Nanobody design against a DUF2203 family protein

An aspartate wedged between two leucines marks this site, a charge on an otherwise oily loop beside a short strand and two helices. The target is a DUF2203 family protein from the bacterial candidate phyla, possibly just one domain of it. Every structure and binding effect here is a model's informed guess, and none has been measured.

Target sequence: MERIRNKIFSVEEANHMIPYLTQAMGSLTTMAREIGALQREMKVLGAIESSGATSRNQDVRSLRENEARCARLLEEFRAALQEVASNGCVLRDLDLGLVDFYTMARDRVVCLCWRIGEPRVMHWHPTDEGFSGRRPLAELP

Starting nanobody: QVQLVETGGGLVQPGGSLRLSCTASGFPVNFLTMTWYRQAPGKQRELVAVIDPSGNPLNYTDSVRGRFTISRDNTKNMVYLQMNSLKPEDTAVYYCNVEYSESWGQGTQVTVSS

The predicted pose of the binder on its target:
């Protein structure tokens, strides 16, 4: 509670974020997939090296190349996460593509809730609930 | 899809110790913040401890500070919660979670009875 104050969005401000978030979430999921694939490949190459088998120069180069690519992708992944947060958007679930925006309803902070693929913000929920507790925007007090 | 498995719970006497374990898969979890939560009967889930990807603890709730230690071993994709000097008020189901996921595991029951 005391660490960061979140931006308060109107519905219109949240809707304006959707094109950006759609692209950002797609990039994040692509990077996560690539990082996973590189980690699996590096695990295999590392096992070959540590098994005492004679390693070829190509296997050692491949391991180092994958390590360098993985490090660069991790920095990009972290930077992309930070950029989403710096806009005041709250990434809730990367697998499901869930993003929240804090908004004011009467005198309470609640969450506007958006899932990738939805054309606009159409739901909200209390701050102590998540996607499963989302309610139609028309019911927002 | 992320999958979370908590183990290590059990029944202990006050003053005892337990070590909880958590595995998380389906994400690049070694690069993400991990959190232990707990939920006592009839209460909301509360944060217990937070650890960053490098293994530095970021926060403990006040009631466990000095008694609980969060740690991780990224080579095993494991996060731990060492619980010492357990008290009856620590009785709860304990859950781990990875940031950017609203998926939850089954949790592990910790019961401290006097």
């Amino acid at each position: 509670m005391e660490r960061i104050r979140n931006k308060i969005f109107s519905v219109e401000e949240a809707n304006h974020m959707i094109p950006y978030l759609t692209q950002a979430m797609g990039s994040l999921t692509t990077m996560a997939r690539e990082i996973g694939a590189l980690q699996r490949e590096m695990k295999v190459l590392g096992a070959i090296e540590s098994s005492g088998a004679t390693s070829r120069n190509q296997d050692v180069r491949s391991l180092r190349e994958n390590e360098a690519r993985c490090a660069r992708l991790l920095e990009e992944f972290r930077a992309a996460l930070q950029e989403v947060a710096s806009n005041g958007c709250v990434l809730r679930d990367l697998d499901l593509g869930l993003v929240d925006f804090y908004t004011m309803a009467r005198d309470r902070v609640v969450c506007l809730c958006w899932r990738i693929g939805e054309p606009r913000v159409m739901h909200w929920h209390p701050t102590d609930e998540g996607f499963s507790g989302r309610r139609p925007l028309a019911e927002l007090p | 899809q992320v999958q979370l498995v908590e183990t290590g719970g059990g029944l202990v006497q006050p003053g005892g110790s337990l070590r909880l374990s958590c595995t998380a898969s389906g994400f690049p979890v070694n690069f993400l913040t991990m959190t232990w939560y707990r939920q006592a009967p009839g209460k909301q889930r509360e944060l217990v401890a937070v650890i960053d990807p490098s293994g530095n603890p970021l926060n403990y709730t006040d009631s466990v500070r000095g008694r609980f230690t969060i740690s991780r071993d990224n080579t095993k994709n494991m996060v731990y919660l060492q619980m010492n000097s357990l008290k009856p008020e620590d009785t709860a189901v304990y859950y781990c979670n990875v940031e950017y996921s609203e998926s939850w595991g089954q949790g592990t029951q910790v019961t401290v009875s006097s």

Numbering runs sequentially along each chain, with no antibody scheme. At the start, the binder's CDR1 lays F27 against target L94 and D95, P28 against A32 and I35, and F31 against L74. In CDR3, Y100 rests on target L81 and L91, while the backbone from Y100 to E102 hydrogen-bonds to target residues 92 to 94. All changes are in the binder, each made to the best design so far.

1. Is N30→S/Y100→F predicted to strengthen or weaken binding? To weaken it greatly. Before the change, binder N30 only grazes target Q39, while Y100 lies against L81 and L91 and pairs its backbone with L94. The variant has no reliable pose, so there are no new contacts to explain the result. Phenylalanine lacks only tyrosine's hydroxyl, but we cannot blame that alone when two positions change together.

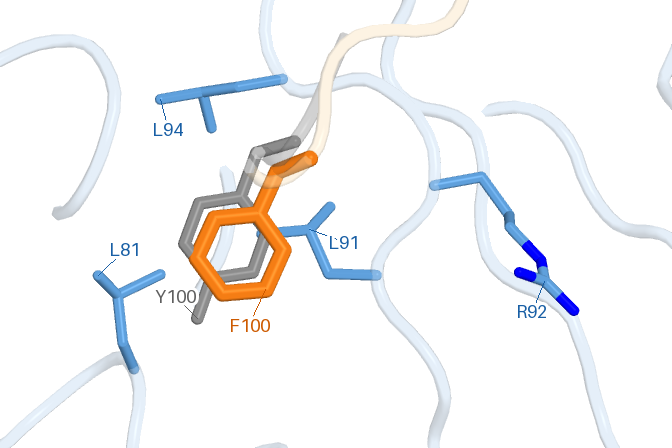
Y100→F, overlaid on the earlier pose near target L81, L91 and L94, with the old side chain gray, the new one orange and target residues blue. The close-ups each come from a single predicted structure, whose polar contacts are dashed; the discussion ignores those that don't recur across predictions.

2. If the binder carried N30→S/F31→V, would its predicted binding get stronger? Yes, and both changes are kept. Binder F31 leans on target L74 alone, whereas V31 also reaches F77 and R78, and S30 just brushes L74. A compact, branched side chain may sit against this helix more easily than a ring does, though the credit belongs to the pair. Notice that S30 is tolerated here, which turns suspicion in trial 1 toward F100.

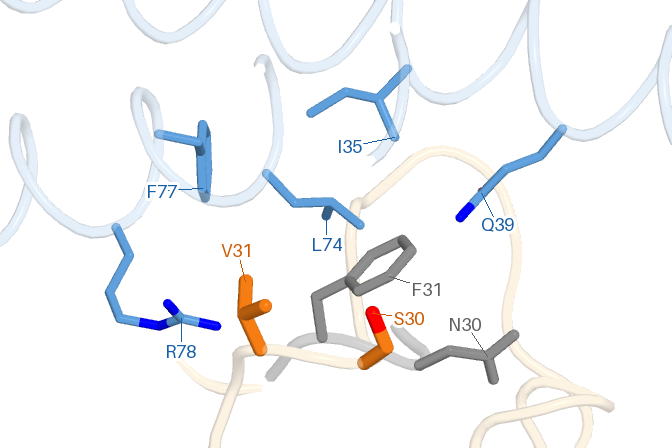
N30→S/F31→V with target Q39, L74, F77 and R78.

3. What should we expect of V31→Y/S101→Y against the best design so far? Binding is likely much impaired. Binder Y31 keeps target L74 but gives up F77 and R78. In CDR3, Y101 spreads over target L91 to L94 and hydrogen-bonds to the L94 backbone, where serine had made little contact. But the binder moves, pulling its P28 off target A32 and its Y100 off L91, toward Q82 and A85. The added bulk may win contacts at the cost of the original fit.

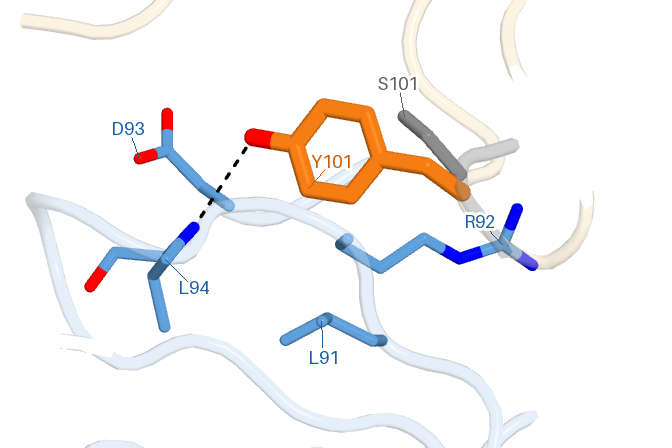
S101→Y beside target L91 to L94, with the old binder overlaid on the new pose.

4. Up, down or flat: where does F27→Y send predicted binding? Up, and Y27 is carried forward. This CDR1 ring still lies against target L94 and D95, and now it also hydrogen-bonds to their backbone. A loop often leaves backbone groups free to pair, and the added hydroxyl seems to use them without sacrificing any packing. This time a single change earns the credit.

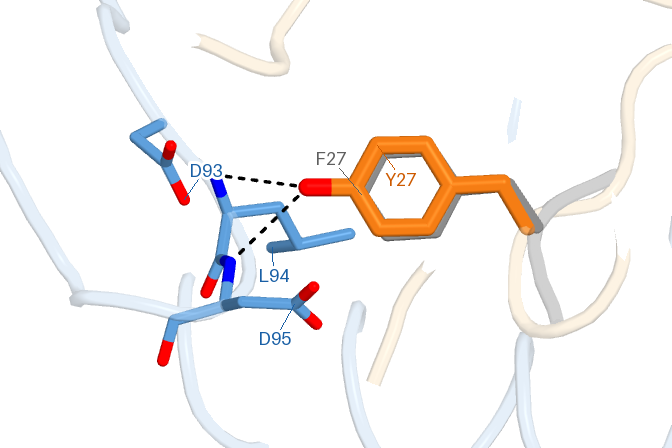
F27→Y beside target D93, L94 and D95.

5. True or false: with Y27→H/P28→N/S103→M, the binder is predicted to bind less well? True, and by a wide margin. The changes remove binder Y27 from the target loop and replace P28, which sits against target A32, I35 and F77; S103 had scarcely met D93. No dependable pose emerges. Polar asparagine seems a poor match for that nonpolar patch, but the three effects cannot be separated.

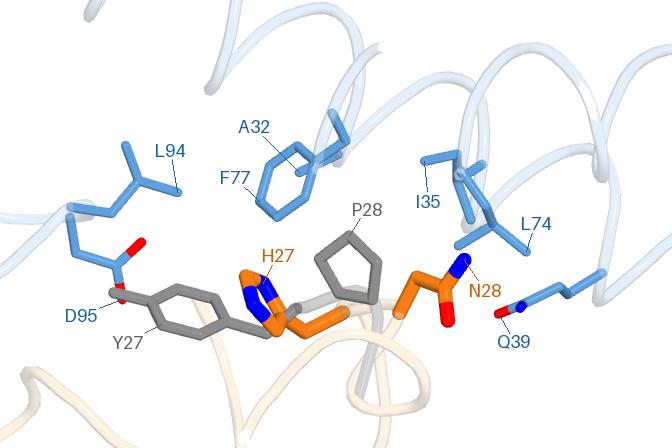
Y27→H/P28→N, overlaid on the earlier pose near target A32, I35, F77, L94 and D95.

6. Would Y27→H/Y100→M be expected to mature affinity? No, it is predicted to erode it. Binder H27 still touches target L94 but loses D95 and the hydrogen bonds to the loop. Flexible M100 keeps tyrosine's contacts and adds target F77 and L94, while binder S101 pairs its backbone with R92. Since position 100 stays well packed, the shorter reach of histidine is a plausible cause, though an unproven one.

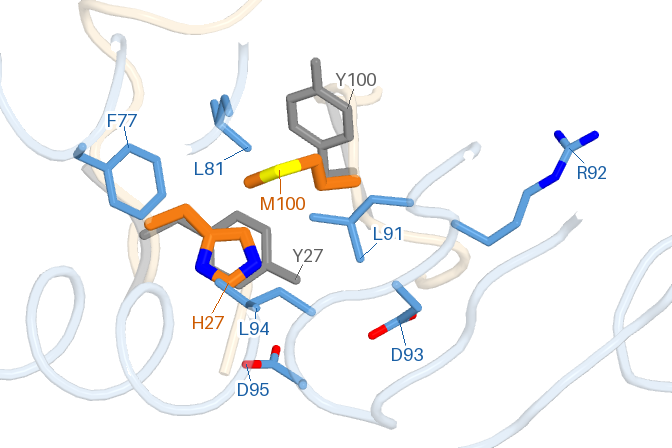
Y27→H/Y100→M with target F77, L81, L91, L94 and D95.

7. Does Y27→P strengthen or weaken binding in the model? It weakens it sharply. Proline has neither the aromatic face nor the hydroxyl, and it merely skims target A32 and D95. Binder S101 and E102 gain hydrogen bonds to the backbone of target R92 and F131, yet these do not compensate. Position 27 evidently matters in its own right, and proline may also constrain the shape of CDR1.

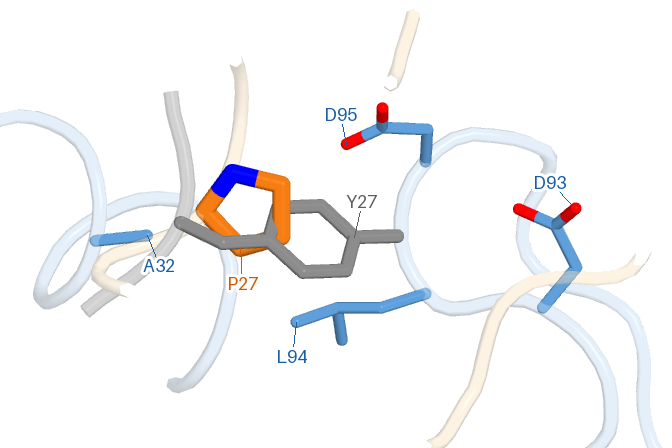
Y27→P near target A32, L94 and D95.

8. Would predicted binding get stronger with S30→N/S101→L? No, it would become far weaker. The binder settles differently: N30 now grazes target D93 and D95 instead of L74, and L101 leaves R92 and D93 to graze L74. Binder Y27 loses its hydrogen bond to target D95, and P28 loses I35. As in trial 3, a larger residue at 101 accompanies a displaced binder, suggesting that this strand edge suits a small one.

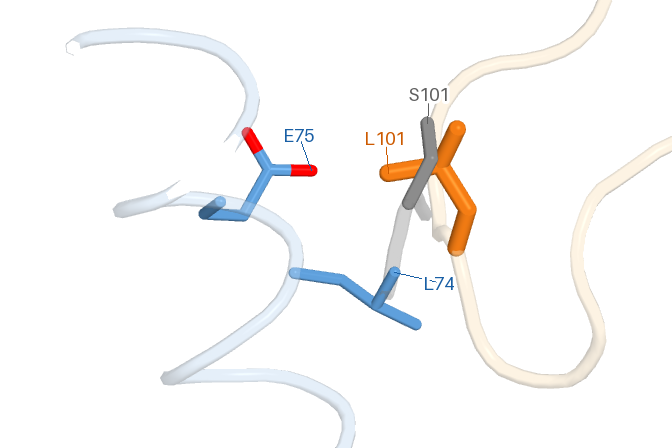
S101→L near target L74 and E75, with the old binder overlaid on the new pose.

9. How is L32→F/Y100→R expected to compare with the best design so far? It is likely far worse. Binder L32, in CDR1, lies at the fringe of target F77 and L81, and Y100 covers L81 and L91. The model cannot place the variant with confidence. Arginine would bring a charge onto those leucines and phenylalanine might crowd its neighbors, but both explanations are inferences.

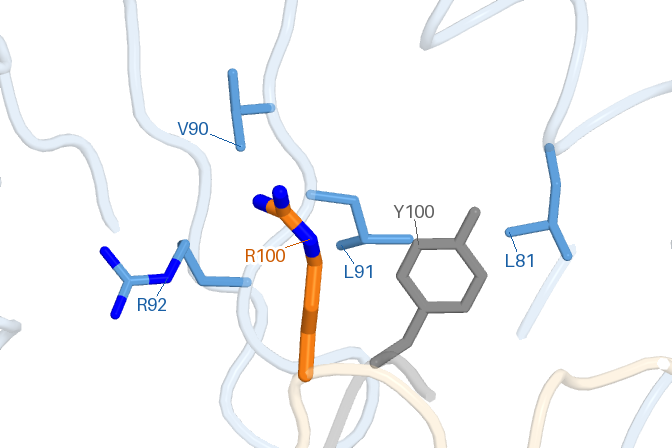
Y100→R, overlaid on the earlier pose near target L81, L91 and R92.

10. Does V31→I move predicted binding up or down, or leave it flat? Flat, so valine stays. In the current design, binder V31 meets target L74 and F77; isoleucine keeps both and extends to R78. The helix apparently accepts either branched side chain, and the extra contact brings no clear benefit.

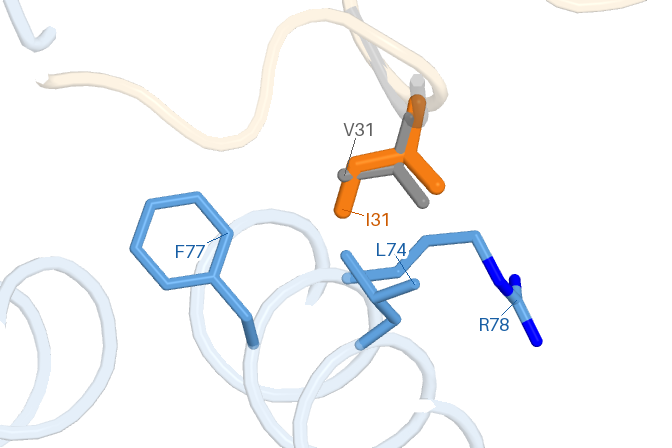
V31→I against target L74, F77 and R78.

11. True or false: Y27→F/P28→L/S30→N lowers predicted binding? True, it falls steeply. The pose shifts, and binder F27 leaves the target loop for T29, A32 and R33 on a helix. Binder L28 keeps target A32 but trades I35 and F77 for L94, while N30 hydrogen-bonds to Q39. Other new contacts, such as binder P53 on target L74, do not rescue it. Losing the hydroxyl that helped in trial 4 probably contributes.

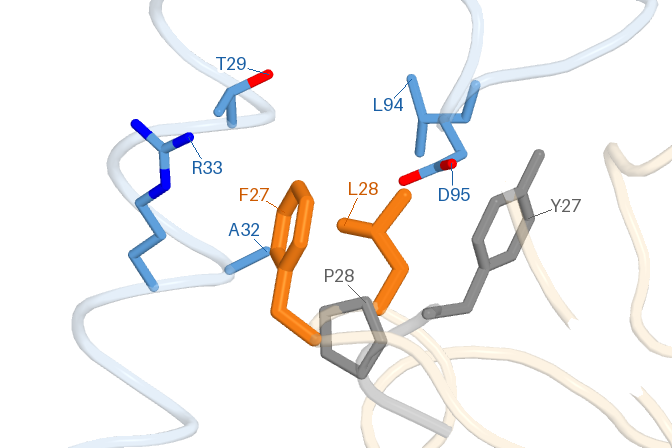
Y27→F/P28→L near target T29, A32, R33, L94 and D95, with the old binder overlaid on the new pose.

12. Would P28→F/V31→I/S54→L count as affinity maturation in the model? Yes, predicted affinity improves, and all three are kept. Binder F28 reaches across target L28, T29, A32, F77, L94 and D95, bridging both helices and the loop. I31 adds target A32 and I35, the latter formerly covered by proline. In CDR2, L54 meets target L74, where serine had no lasting contact. The pose shifts, with binder Y27 leaving target L94 and hydrogen-bonding to the T29 backbone. Better filling of the nonpolar surface is the likely reason, though no single change is isolated.

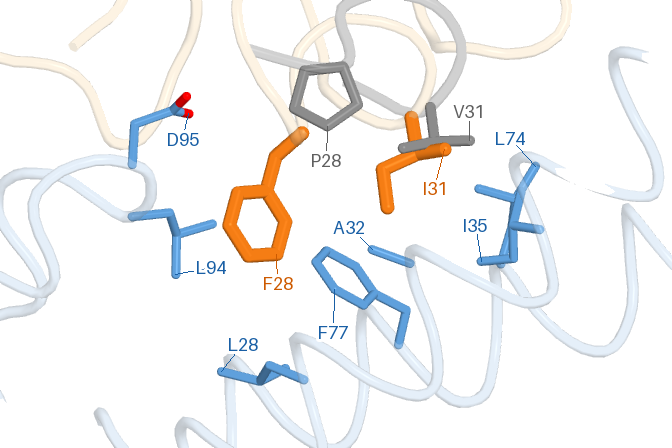
P28→F/V31→I among target L28, A32, I35, L74, F77 and L94, with the old binder overlaid on the new pose.

13. Is F28→P/I31→F/L58→T predicted to strengthen or weaken binding? To weaken it severely. Binder P28 returns to target A32, I35 and F77, abandoning L28, T29 and the loop. F31 keeps target L74 and F77 but loses A32 and I35, and binder Y27 loses its hydrogen bond to T29. Position 58, in CDR2, has no consistent contact either way. A ring at 31 seems no substitute for one at 28.

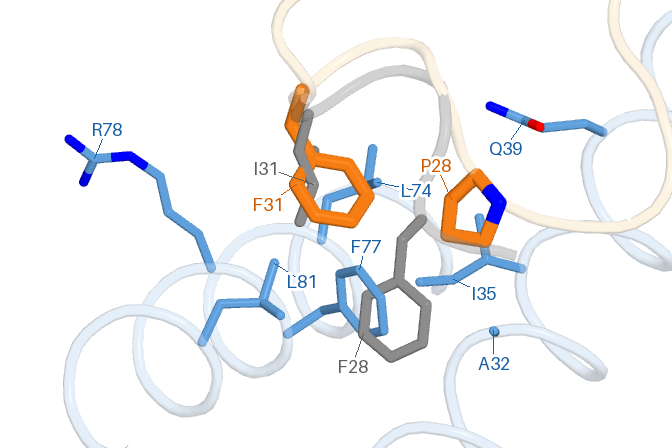
F28→P/I31→F near target A32, I35, L74 and F77, with the old binder overlaid on the new pose.

14. If the binder carried Y27→F/F28→L, would we expect tighter binding? No, it is predicted to be much weaker. Binder F27 retains only target A32, losing the hydrogen bonds to T29 and D95. The leucine at binder position 28 touches only target A32 and F77. As the pose shifts, binder S30 also loses its backbone hydrogen bond to target Q39. Both replacements are hydrophobic, so reach and hydrogen bonding appear to matter too.

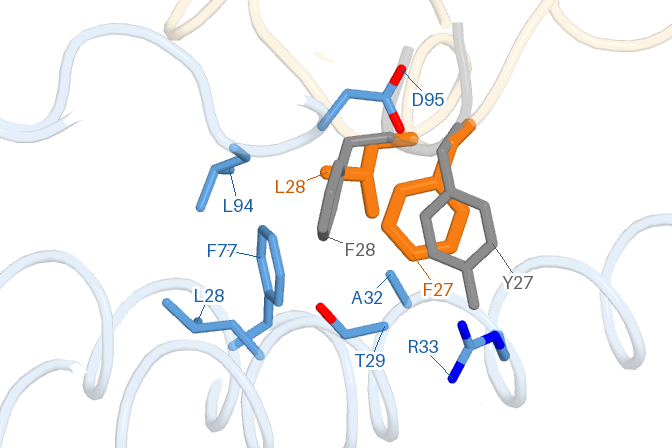
Y27→F/F28→L with target L28, T29, A32, F77, L94 and D95.

15. What is the expected outcome of G26→R/Y100→F/S103→D? Binding is likely heavily impaired. Binder G26 and S103 had only brushed target D95 and D93, while Y100 covered L81, L91 and L94. No trustworthy pose is found. Aspartate at 103 could repel target D93, and losing glycine could strain CDR1. F100 again appears in a variant that cannot be placed, but again it has company.

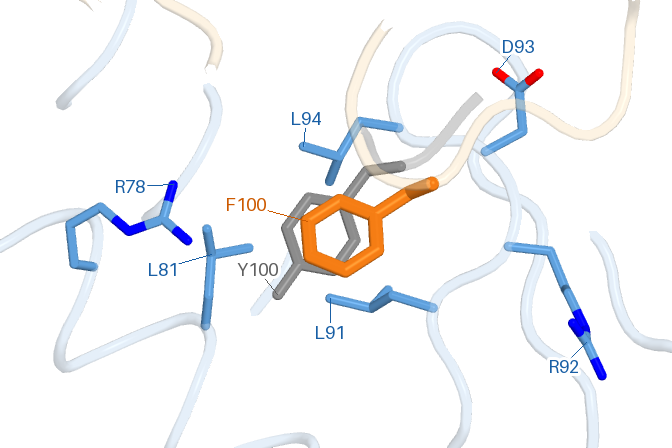
Y100→F, overlaid on the earlier pose near target L81, L91 and L94.

The best design overall comes from trial 12 and carries F27→Y/P28→F/N30→S/F31→I/S54→L relative to the start. It is predicted to bind far better than the starting nanobody, with a confidently modelled interface.

Final nanobody: QVQLVETGGGLVQPGGSLRLSCTASGYFVSILTMTWYRQAPGKQRELVAVIDPLGNPLNYTDSVRGRFTISRDNTKNMVYLQMNSLKPEDTAVYYCNVEYSESWGQGTQVTVSS

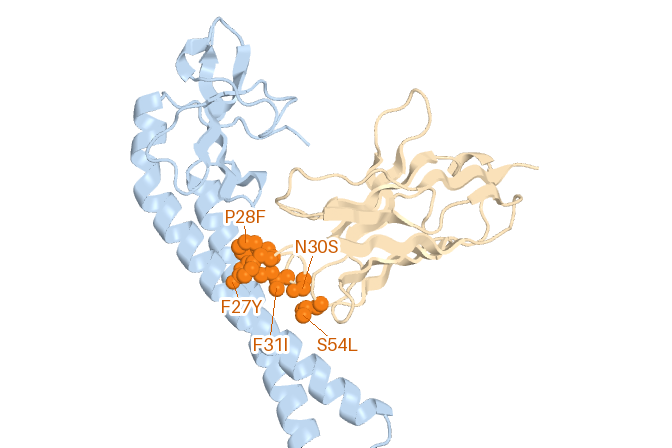
The whole final complex, with the target pale blue, the binder pale orange and side chains that differ from the start as orange spheres.

What does this target want? The predictions favor a CDR1 that fills the nonpolar surface between the helices and the loop. That means tyrosine at binder position 27 to pack and hydrogen-bond to target backbone, phenylalanine at 28 to span target L28, F77 and L94, and a branched aliphatic residue at 31 against L74 and F77. Binder S30 bonds to target Q39 and L54 covers L74, though neither is tested alone. In CDR3, the predictions favor keeping Y100 on target L81 and L91 and a small residue at 101, with the backbone paired along target R92 to L94. Binder E99 adds a salt bridge to target R78.

The predictions argue most directly against proline at binder position 27. From combined changes, they also disfavor histidine or phenylalanine at 27, smaller residues in place of F28, rings at 31, bulk at 101 and replacement of Y100.